# A helical minibinder against a folate-pathway pyrophosphokinase

A histidine on an exposed β-strand marks this site on 2-amino-4-hydroxy-6-hydroxymethyldihydropteridine pyrophosphokinase from Cytophagia. Around it lie largely nonpolar strand residues, the end of a helix and a loop. All structures and binding effects described here come from computation, with none measured experimentally.

Target sequence: MTQHLFLSLGGNLGNTREIFEGAYPHIEKKIGKIAVYSSIYQTEAWGPIPQADFLNQVLLVSTSLKPEACLTELLEIERQFGRERKERWGPRTLDLDILYYGDVIIAASDLSIPHPRIAERKFILTPLAEIAPLFEDPTSRKSMTALLAACADESQVNRSV

Starting binder, 94 residues: MKEHFKHLYDFLLEENGHYASLAKGMKTEEGRRLYSQLKKIKEKMDSLKSLVEKEEDDDIVLAYLQLLTQVYFELSKVARKVQNLYEKLKRENQ

In silico complex, binder last:
Amino acid sequence: MTQHLFLSLGGNLGNTREIFEGAYPHIEKKIGKIAVYSSIYQTEAWGPIPQADFLNQVLLVSTSLKPEACLTELLEIERQFGRERKERWGPRTLDLDILYYGDVIIAASDLSIPHPRIAERKFILTPLAEIAPLFEDPTSRKSMTALLAACADESQVNRSV
Amino acid sequence: MKEHFKHLYDFLLEENGHYASLAKGMKTEEGRRLYSQLKKIKEKMDSLKSLVEKEEDDDIVLAYLQLLTQVYFELSKVARKVQNLYEKLKRENQ
Repeated sequence: MTQHLFLSLGGNLGNTREIFEGAYPHIEKKIGKIAVYSSIYQTEAWGPIPQADFLNQVLLVSTSLKPEACLTELLEIERQFGRERKERWGPRTLDLDILYYGDVIIAASDLSIPHPRIAERKFILTPLAEIAPLFEDPTSRKSMTALLAACADESQVNRSV
Repeated sequence: MKEHFKHLYDFLLEENGHYASLAKGMKTEEGRRLYSQLKKIKEKMDSLKSLVEKEEDDDIVLAYLQLLTQVYFELSKVARKVQNLYEKLKRENQ
């Protein structure tokens, strides 16, 4: 039985668009078919270290994996793409995060679903509202459109491509 | 944006076909009802495909993609019902 998995992709080290494209076949092979791609969005990098702007994308993936197995495969894909945090706020090659797994709620020490910061992050809500405006957060029961409208994050998030 | 629409359409076409065949093959009243729902879903998909093929405005194509994503969620619900019915009948024939 399949479930709909919302994944967040992020990065700002190297050619991030090519890195995202390189990750898609790994996601499909290890996790499930990508049903929907959001546009890629650009936000300014912040922190004490100068670096390129962040790119973000959300994918809707149809998976037969359980949530814990999804996390395991995502961590392996990140490792293959050279995930390093040599500095706290330094550049990132590829970040993969689970946003939603159907209407499942998990609060474990190593896995939180829904992702705990979705409602605070305009760069996540903008692509979510693009591809699934009516999808409801299982804890708040608010749609992606409603969460985006209520979001206090004033970051400028622009469609990149 | 039309590439993303086509990608999702092809995904849904395969899924709809699989579950429609399964629902029809079970030859029960509930199976026939589920098959009818999958047929209506296919009609929605095809209507959206025809609209997208004629459209040149990317913002309008995005709106059609959003509608097709709603069809993805609709199909997922019906597919779950088909699978549950299949598993129930399989157990009853043991």

Each mutant is compared with the parent sequence, meaning the best design up to that point.

## Helix 3 and the target's helix end

Q66Y, in binder helix 3, is predicted to diminish binding sharply. Gln66 hydrogen-bonds to the backbone of target Glu130 and rests against that residue and Pro133. Tyrosine keeps only the packing against Glu130. Binder Leu62, Gln70 and Phe73 also lose contacts, although Tyr72 gains a hydrogen bond to target His4. The ring probably both removes a polar anchor and unsettles the helix.

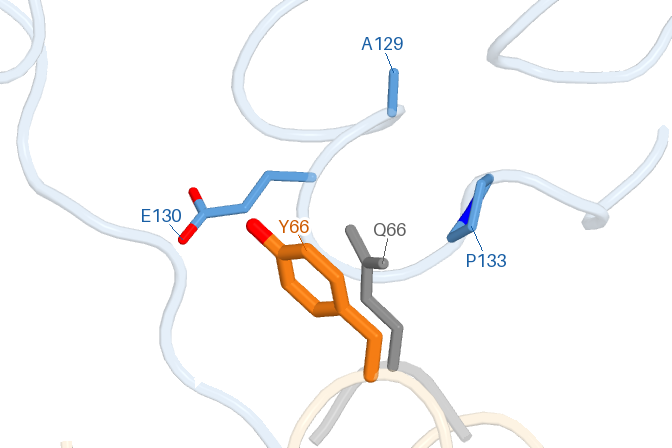
Q66Y near target Ala129, Glu130 and Pro133, with the old side chain gray, the new one orange and target residues blue. In every panel, a dashed line is a polar contact in that particular model; a bond that most other predictions lack is treated as absent in the text.

## The face of the sheet

The mutant combining L8V, L62K and Y72N is a far poorer predicted binder. In the parent sequence, Leu8 of helix 1 covers target Ala35 and Val36, Leu62 meets Glu130, and Tyr72 lies across target His4, Ala35 and Leu60. The mutant cannot be placed reliably on the target. Thinner nonpolar cover over the sheet is a plausible cause, but no single replacement can be blamed.

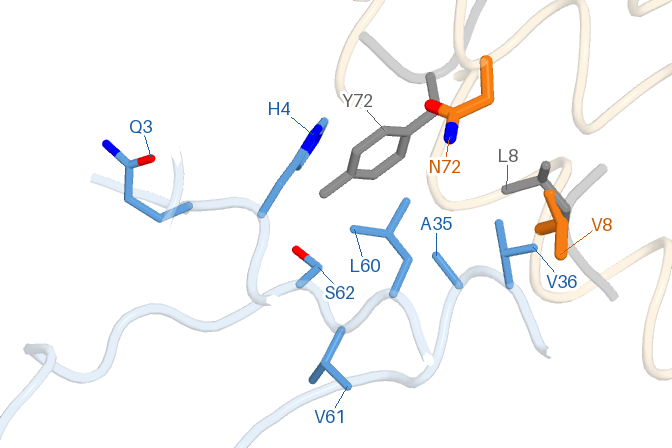
Y72N and L8V opposite target His4, Ala35, Val36 and Leu60.

Y72K alone underperforms heavily in silico. Again, no dependable binding geometry emerges. This mutant isolates binder Tyr72 and suggests that a flexible, charged chain cannot stand in for a broad ring over target Ala35 and Leu60.

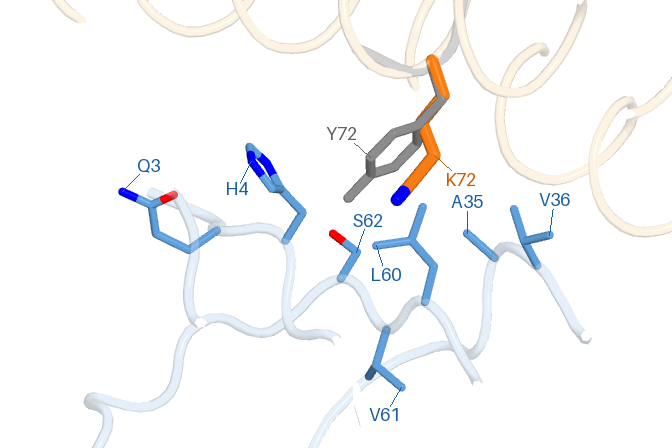
Y72K, laid onto the earlier design's pose, beside target His4, Ala35 and Leu60.

Together, L8V, G31A and Y72W are predicted to diminish binding greatly. Binder Gly31, in helix 2, has no lasting contact with the target, and the mutant's placement is too uncertain to read new contacts. Tryptophan may be too bulky for the space Tyr72 fills, though the other replacements could contribute.

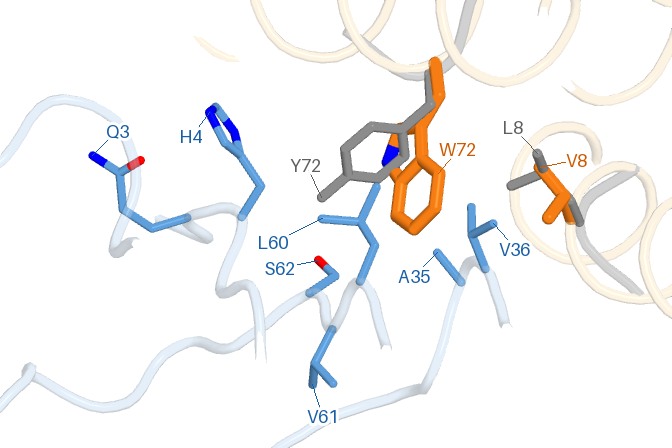
Y72W and L8V, superimposed on the earlier design's pose, with target His4, Ala35, Val36 and Leu60.

## Helix 1 and the rim of the site

With M1Y, E14Y and Q70I, the design is a poorer predicted binder. Binder Met1 only grazes the target, whereas Tyr1 hydrogen-bonds to target Ser39 and Arg159. Position 14 stays out of steady contact, Ile70 meets target Leu134 as glutamine does, and Tyr72 gains a hydrogen bond to target His4. These contacts do not explain the decline.

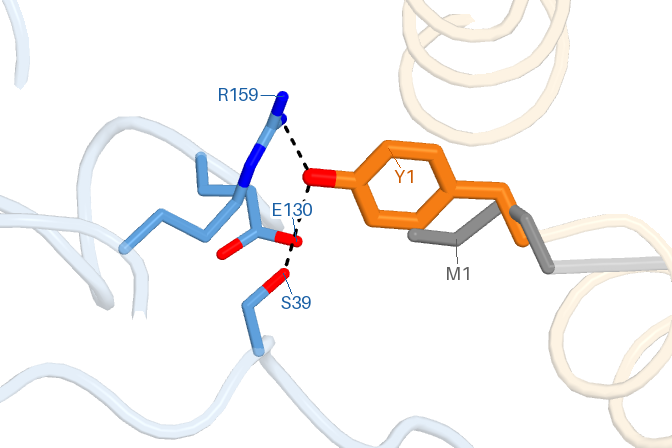
M1Y near target Ser39, Glu130 and Arg159.

F11A underperforms by a wide margin in silico. From binder helix 1, Phe11 spreads over target Lys33, Ala35 and Ser62, none of which alanine holds on to. The ring likely supplies a buried surface that a methyl group is too small to replace.

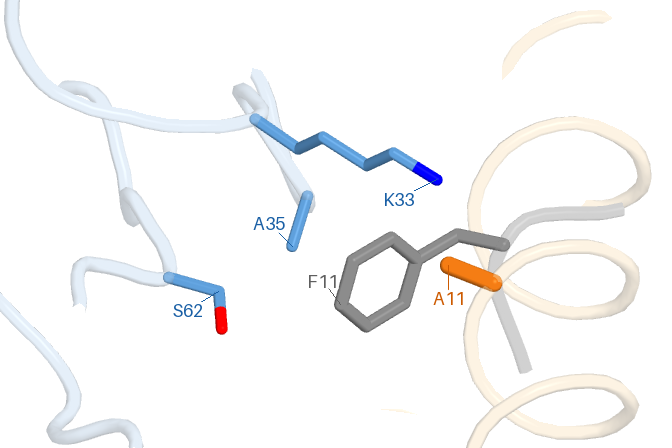
F11A opposite target Lys33, Ala35 and Ser62.

L62I is predicted to boost binding and enters the parent sequence. Binder Leu62 leans on target Glu130, while isoleucine only brushes Glu130 and Arg159. Farther along helix 3, Tyr72 gains its hydrogen bond to target His4. The helix may sit a little differently, but that bond also appears in poorer mutants, so the cause remains unclear.

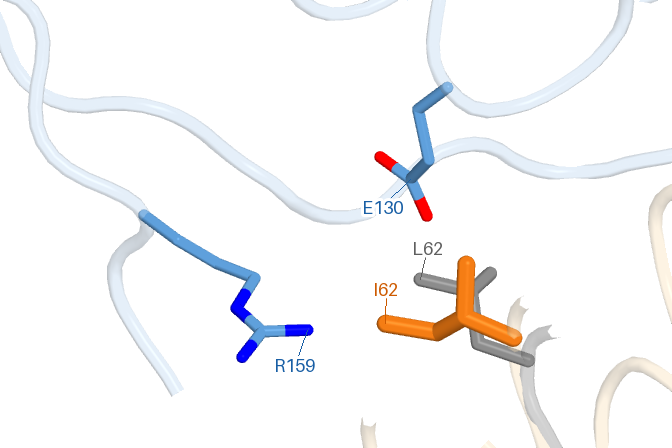
L62I beside target Glu130 and Arg159.

H4F leaves predicted binding about level and is not kept. The binder's own His4 lies against target Tyr37 and hydrogen-bonds to its backbone. Phenylalanine gives up the bond but touches both Tyr37 and Ser38, while binder Thr69 gains packing against target Ile131. The added packing may offset the polar loss.

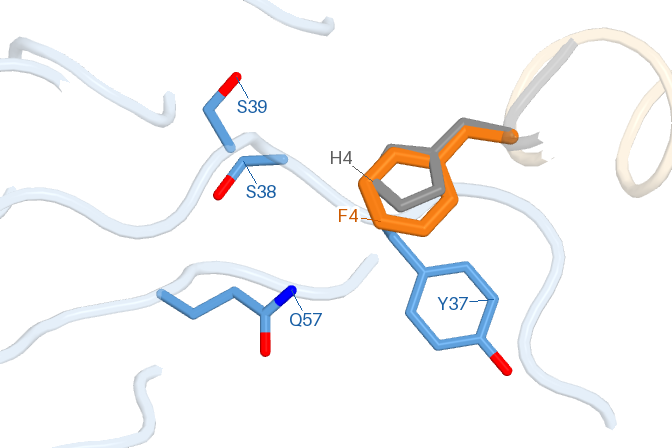
Binder H4F next to target Tyr37, Ser38 and Ser39.

Combining L8I, F11Y and I62E gives a much poorer predicted binder. Ile8 retains target Val36 but loses Ala35, while Tyr11 keeps the ring's contacts and adds a hydrogen bond to target Ser62. Binder Glu62 forms a salt bridge with target Arg159 but approaches the negative charge of Glu130. Meanwhile, binder Asp59 loses its own bridge to Arg159, and binder His4 releases target Tyr37. Repulsion and a loosened helix 1 could both contribute.

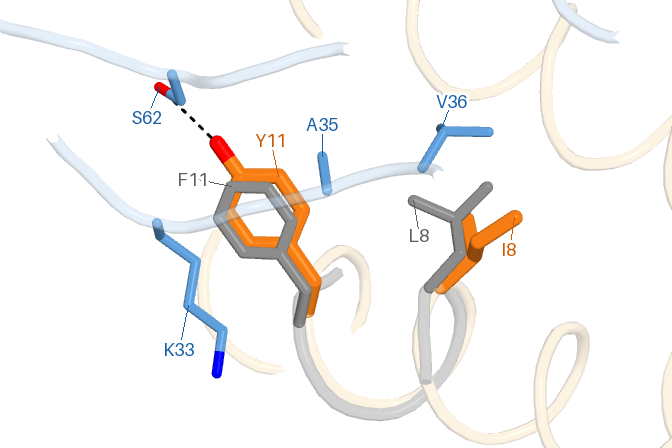
F11Y and L8I over target Lys33, Ala35, Val36 and Ser62.

## The nonpolar patch around target Val36

The mutant carrying L8Y, R33K and I62L outperforms the parent sequence in silico, and all three replacements carry forward. Tyr8 covers target Ala35 and Val36 as leucine does, binder Lys33 in helix 2 makes no steady contact, and the restored Leu62 returns to target Glu130. Binder Thr69 now meets target Ala132 and Ser76 hydrogen-bonds to target His4, while the Asp59 salt bridge and Tyr72 hydrogen bond disappear. The gain may reflect this rearrangement, and cannot be assigned to one replacement.

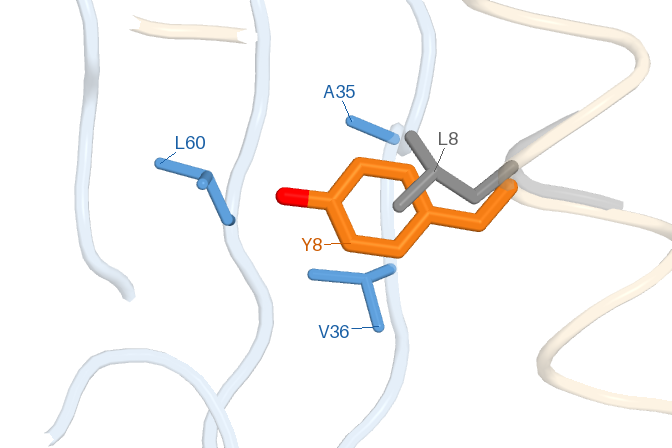
L8Y near target Ala35, Val36 and Leu60.

Y8A, L65F and T69V together yield a better predicted binder, which becomes the parent sequence. Ala8 hardly reaches the sheet, but Phe65 spans target Val36 and Ile131, where leucine meets only Val36. Val69 exchanges threonine's hydrogen bond to the Ile131 backbone, and its Ala132 contact, for packing against the same nonpolar pair. Binder Tyr72 regains its bond to target His4 and Phe73 gains contact with target Phe6, while Leu62 eases away from Glu130. Fuller hydrophobic cover from helix 3 plausibly outweighs the smaller side chain at position 8.

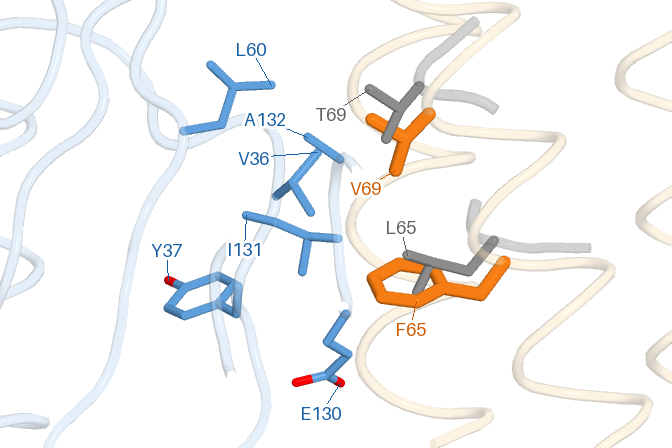
L65F and T69V facing target Val36, Ile131 and Ala132.

## The aromatic contacts and the neighbouring loop

F11Y, Q70P and F73Y, made together, are predicted to diminish binding severely. Tyr11 keeps target Lys33 and Ala35 but loses Ser62. Pro70 gives up target Leu134, and Tyr73 retains target His4 while losing Phe6 and Phe135, though binder Leu62 recovers Glu130. Proline lacks a backbone NH and may distort helix 3, and a hydroxyl at position 73 may suit its nonpolar neighbours poorly. These effects cannot be separated here.

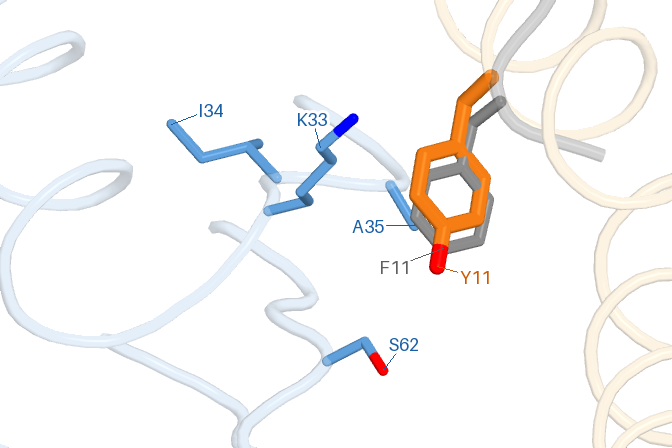
F11Y beside target Lys33, Ile34, Ala35 and Ser62.

The mutant with Q66N, Y72L and Q83K strongly underperforms in silico. Binder Gln66 hydrogen-bonds to the backbone of target Ala129 and Glu130; the shorter asparagine keeps only the contact with Pro133. Leu72 still reaches target Leu60 but loses His4 and Ala35. Lys83 skims target Thr2, where glutamine has no stable contact. The losses at positions 66 and 72 are the likely causes, in line with the earlier single replacements there.

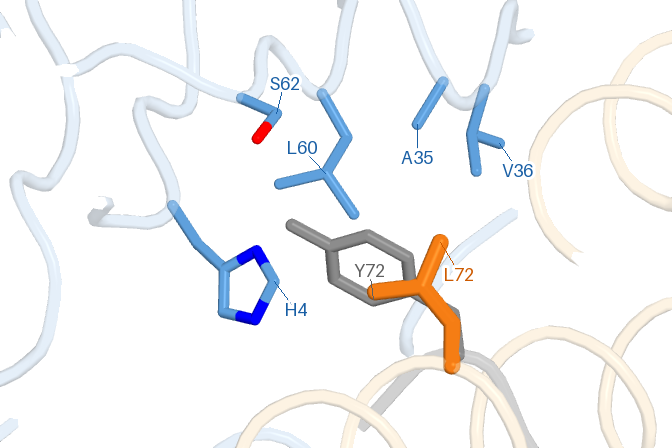
Y72L opposite target His4, Ala35 and Leu60.

H4V, F11T and Q70L make a far poorer predicted binder. The parent residues engage target Tyr37, the patch around Ala35, and Leu134, respectively, and the mutant has no trustworthy docked arrangement. Given F11A, losing the Phe11 ring is a reasonable suspect, although the other replacements may add to the damage.

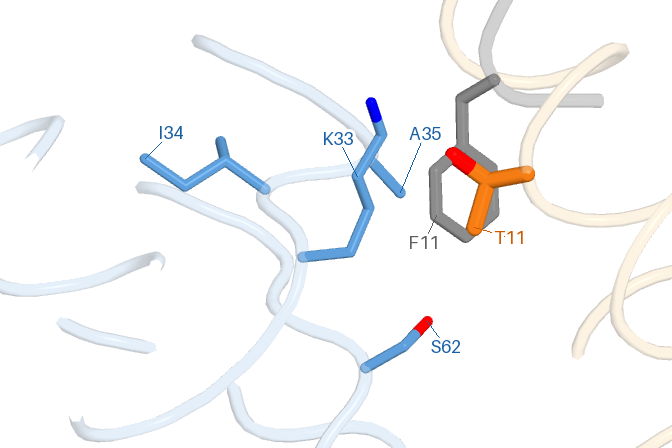
F11T near target Lys33, Ala35 and Ser62.

## The flanks of the helix 3 contact

R80D has essentially no effect on predicted binding, so the parent sequence stands. Binder Arg80 lies against target Met1, which aspartate scarcely reaches. Tolerance of a charge reversal suggests that this peripheral contact contributes little.

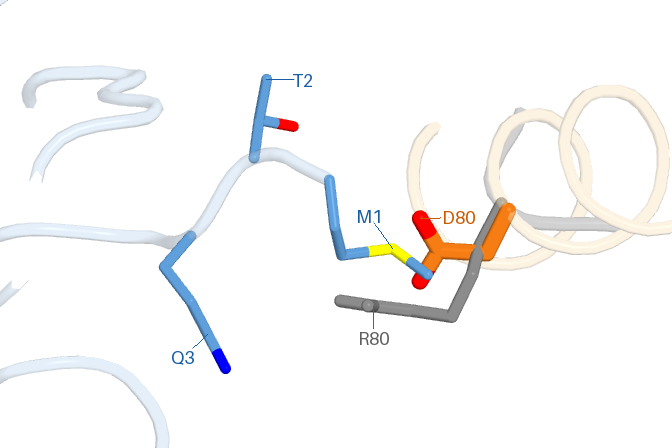
R80D alongside target Met1, Thr2 and Gln3.

L62E underperforms in silico. Binder Leu62 makes only glancing contact with target Glu130 and Arg159. Glutamate forms a salt bridge with Arg159 but brings its charge close to Glu130, as in the earlier mutant containing I62E. Repulsion and the cost of shedding water probably exceed what the bridge returns.

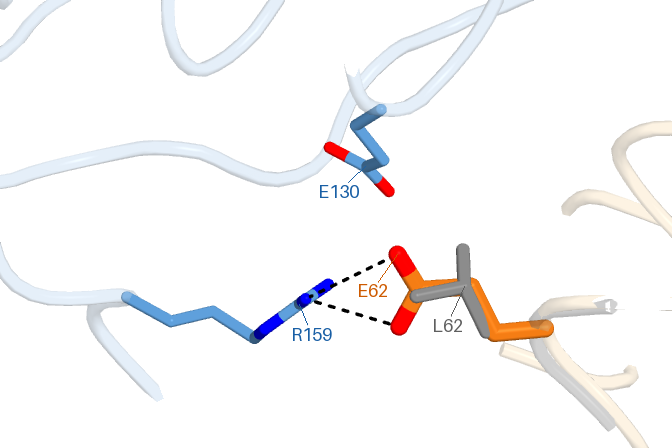
L62E with target Glu130 and Arg159.

The set L62W, F65V and A79V is predicted to diminish binding steeply. Trp62 sits more fully against target Glu130 than leucine does, and Val79 newly grazes target Thr2. Val65, however, loses both Val36 and Ile131. Binder His4 also loses its packing against target Tyr37, while Val69 picks up target Ala132. Uncovering the patch beneath Phe65 is the simplest reading, though that replacement is not tested alone.

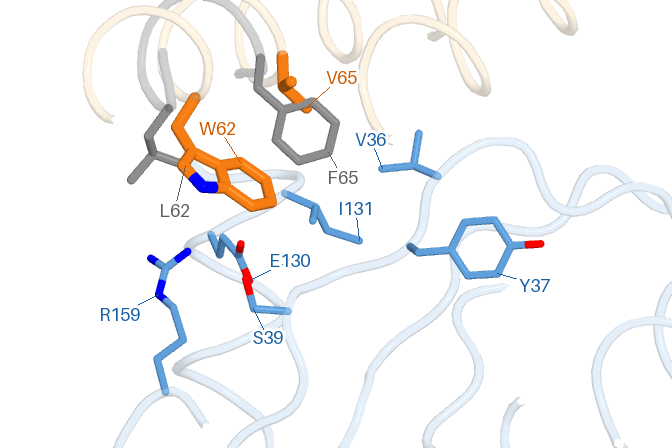
L62W and F65V near target Val36, Glu130, Ile131 and Arg159.

## The whole interface

The best design overall is the mutant that introduces Y8A, L65F and T69V. It differs from the start by L8A, R33K, L65F and T69V, is a far better predicted binder, and has a confidently modelled interface.

Final sequence: MKEHFKHAYDFLLEENGHYASLAKGMKTEEGRKLYSQLKKIKEKMDSLKSLVEKEEDDDIVLAYFQLLVQVYFELSKVARKVQNLYEKLKRENQ

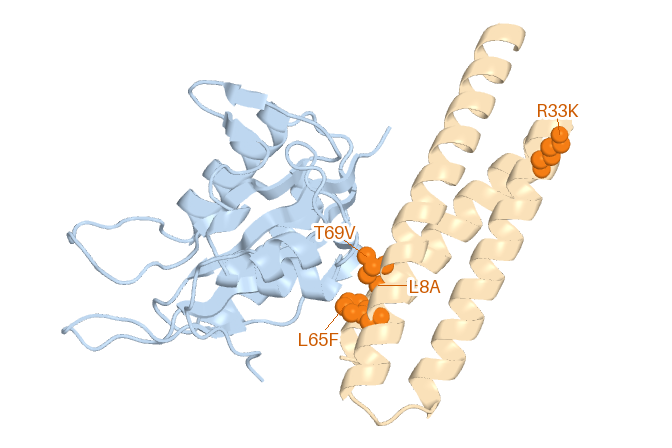
The final complex, with the target pale blue, the binder pale orange and side chains that differ from the start as orange spheres.

The predictions favor a binder that covers the target's sheet with aromatic rings: Phe11 over target Lys33, Ala35 and Ser62, Tyr72 over His4, Ala35 and Leu60, and Phe73 against His4, Phe6 and Phe135. Single replacements support the first two most directly. Nonpolar Phe65 and Val69, bridging target Val36 and Ile131, are favored as part of a group that leaves only alanine at position 8.

Around this core, the predictions favor glutamine at binder position 66, long enough to hydrogen-bond to the backbone at the target's helix end, and leucine or isoleucine at position 62. Binder positions 4 and 80 each tolerate the single replacement tried.

The changes to avoid are removing the rings at binder positions 11 and 72, putting tyrosine at 66, and placing a negative charge beside target Glu130. Combined replacements also argue, less directly, against shrinking Phe65 or putting proline in helix 3. An extra hydrogen bond or salt bridge at the rim is no assurance of stronger predicted binding.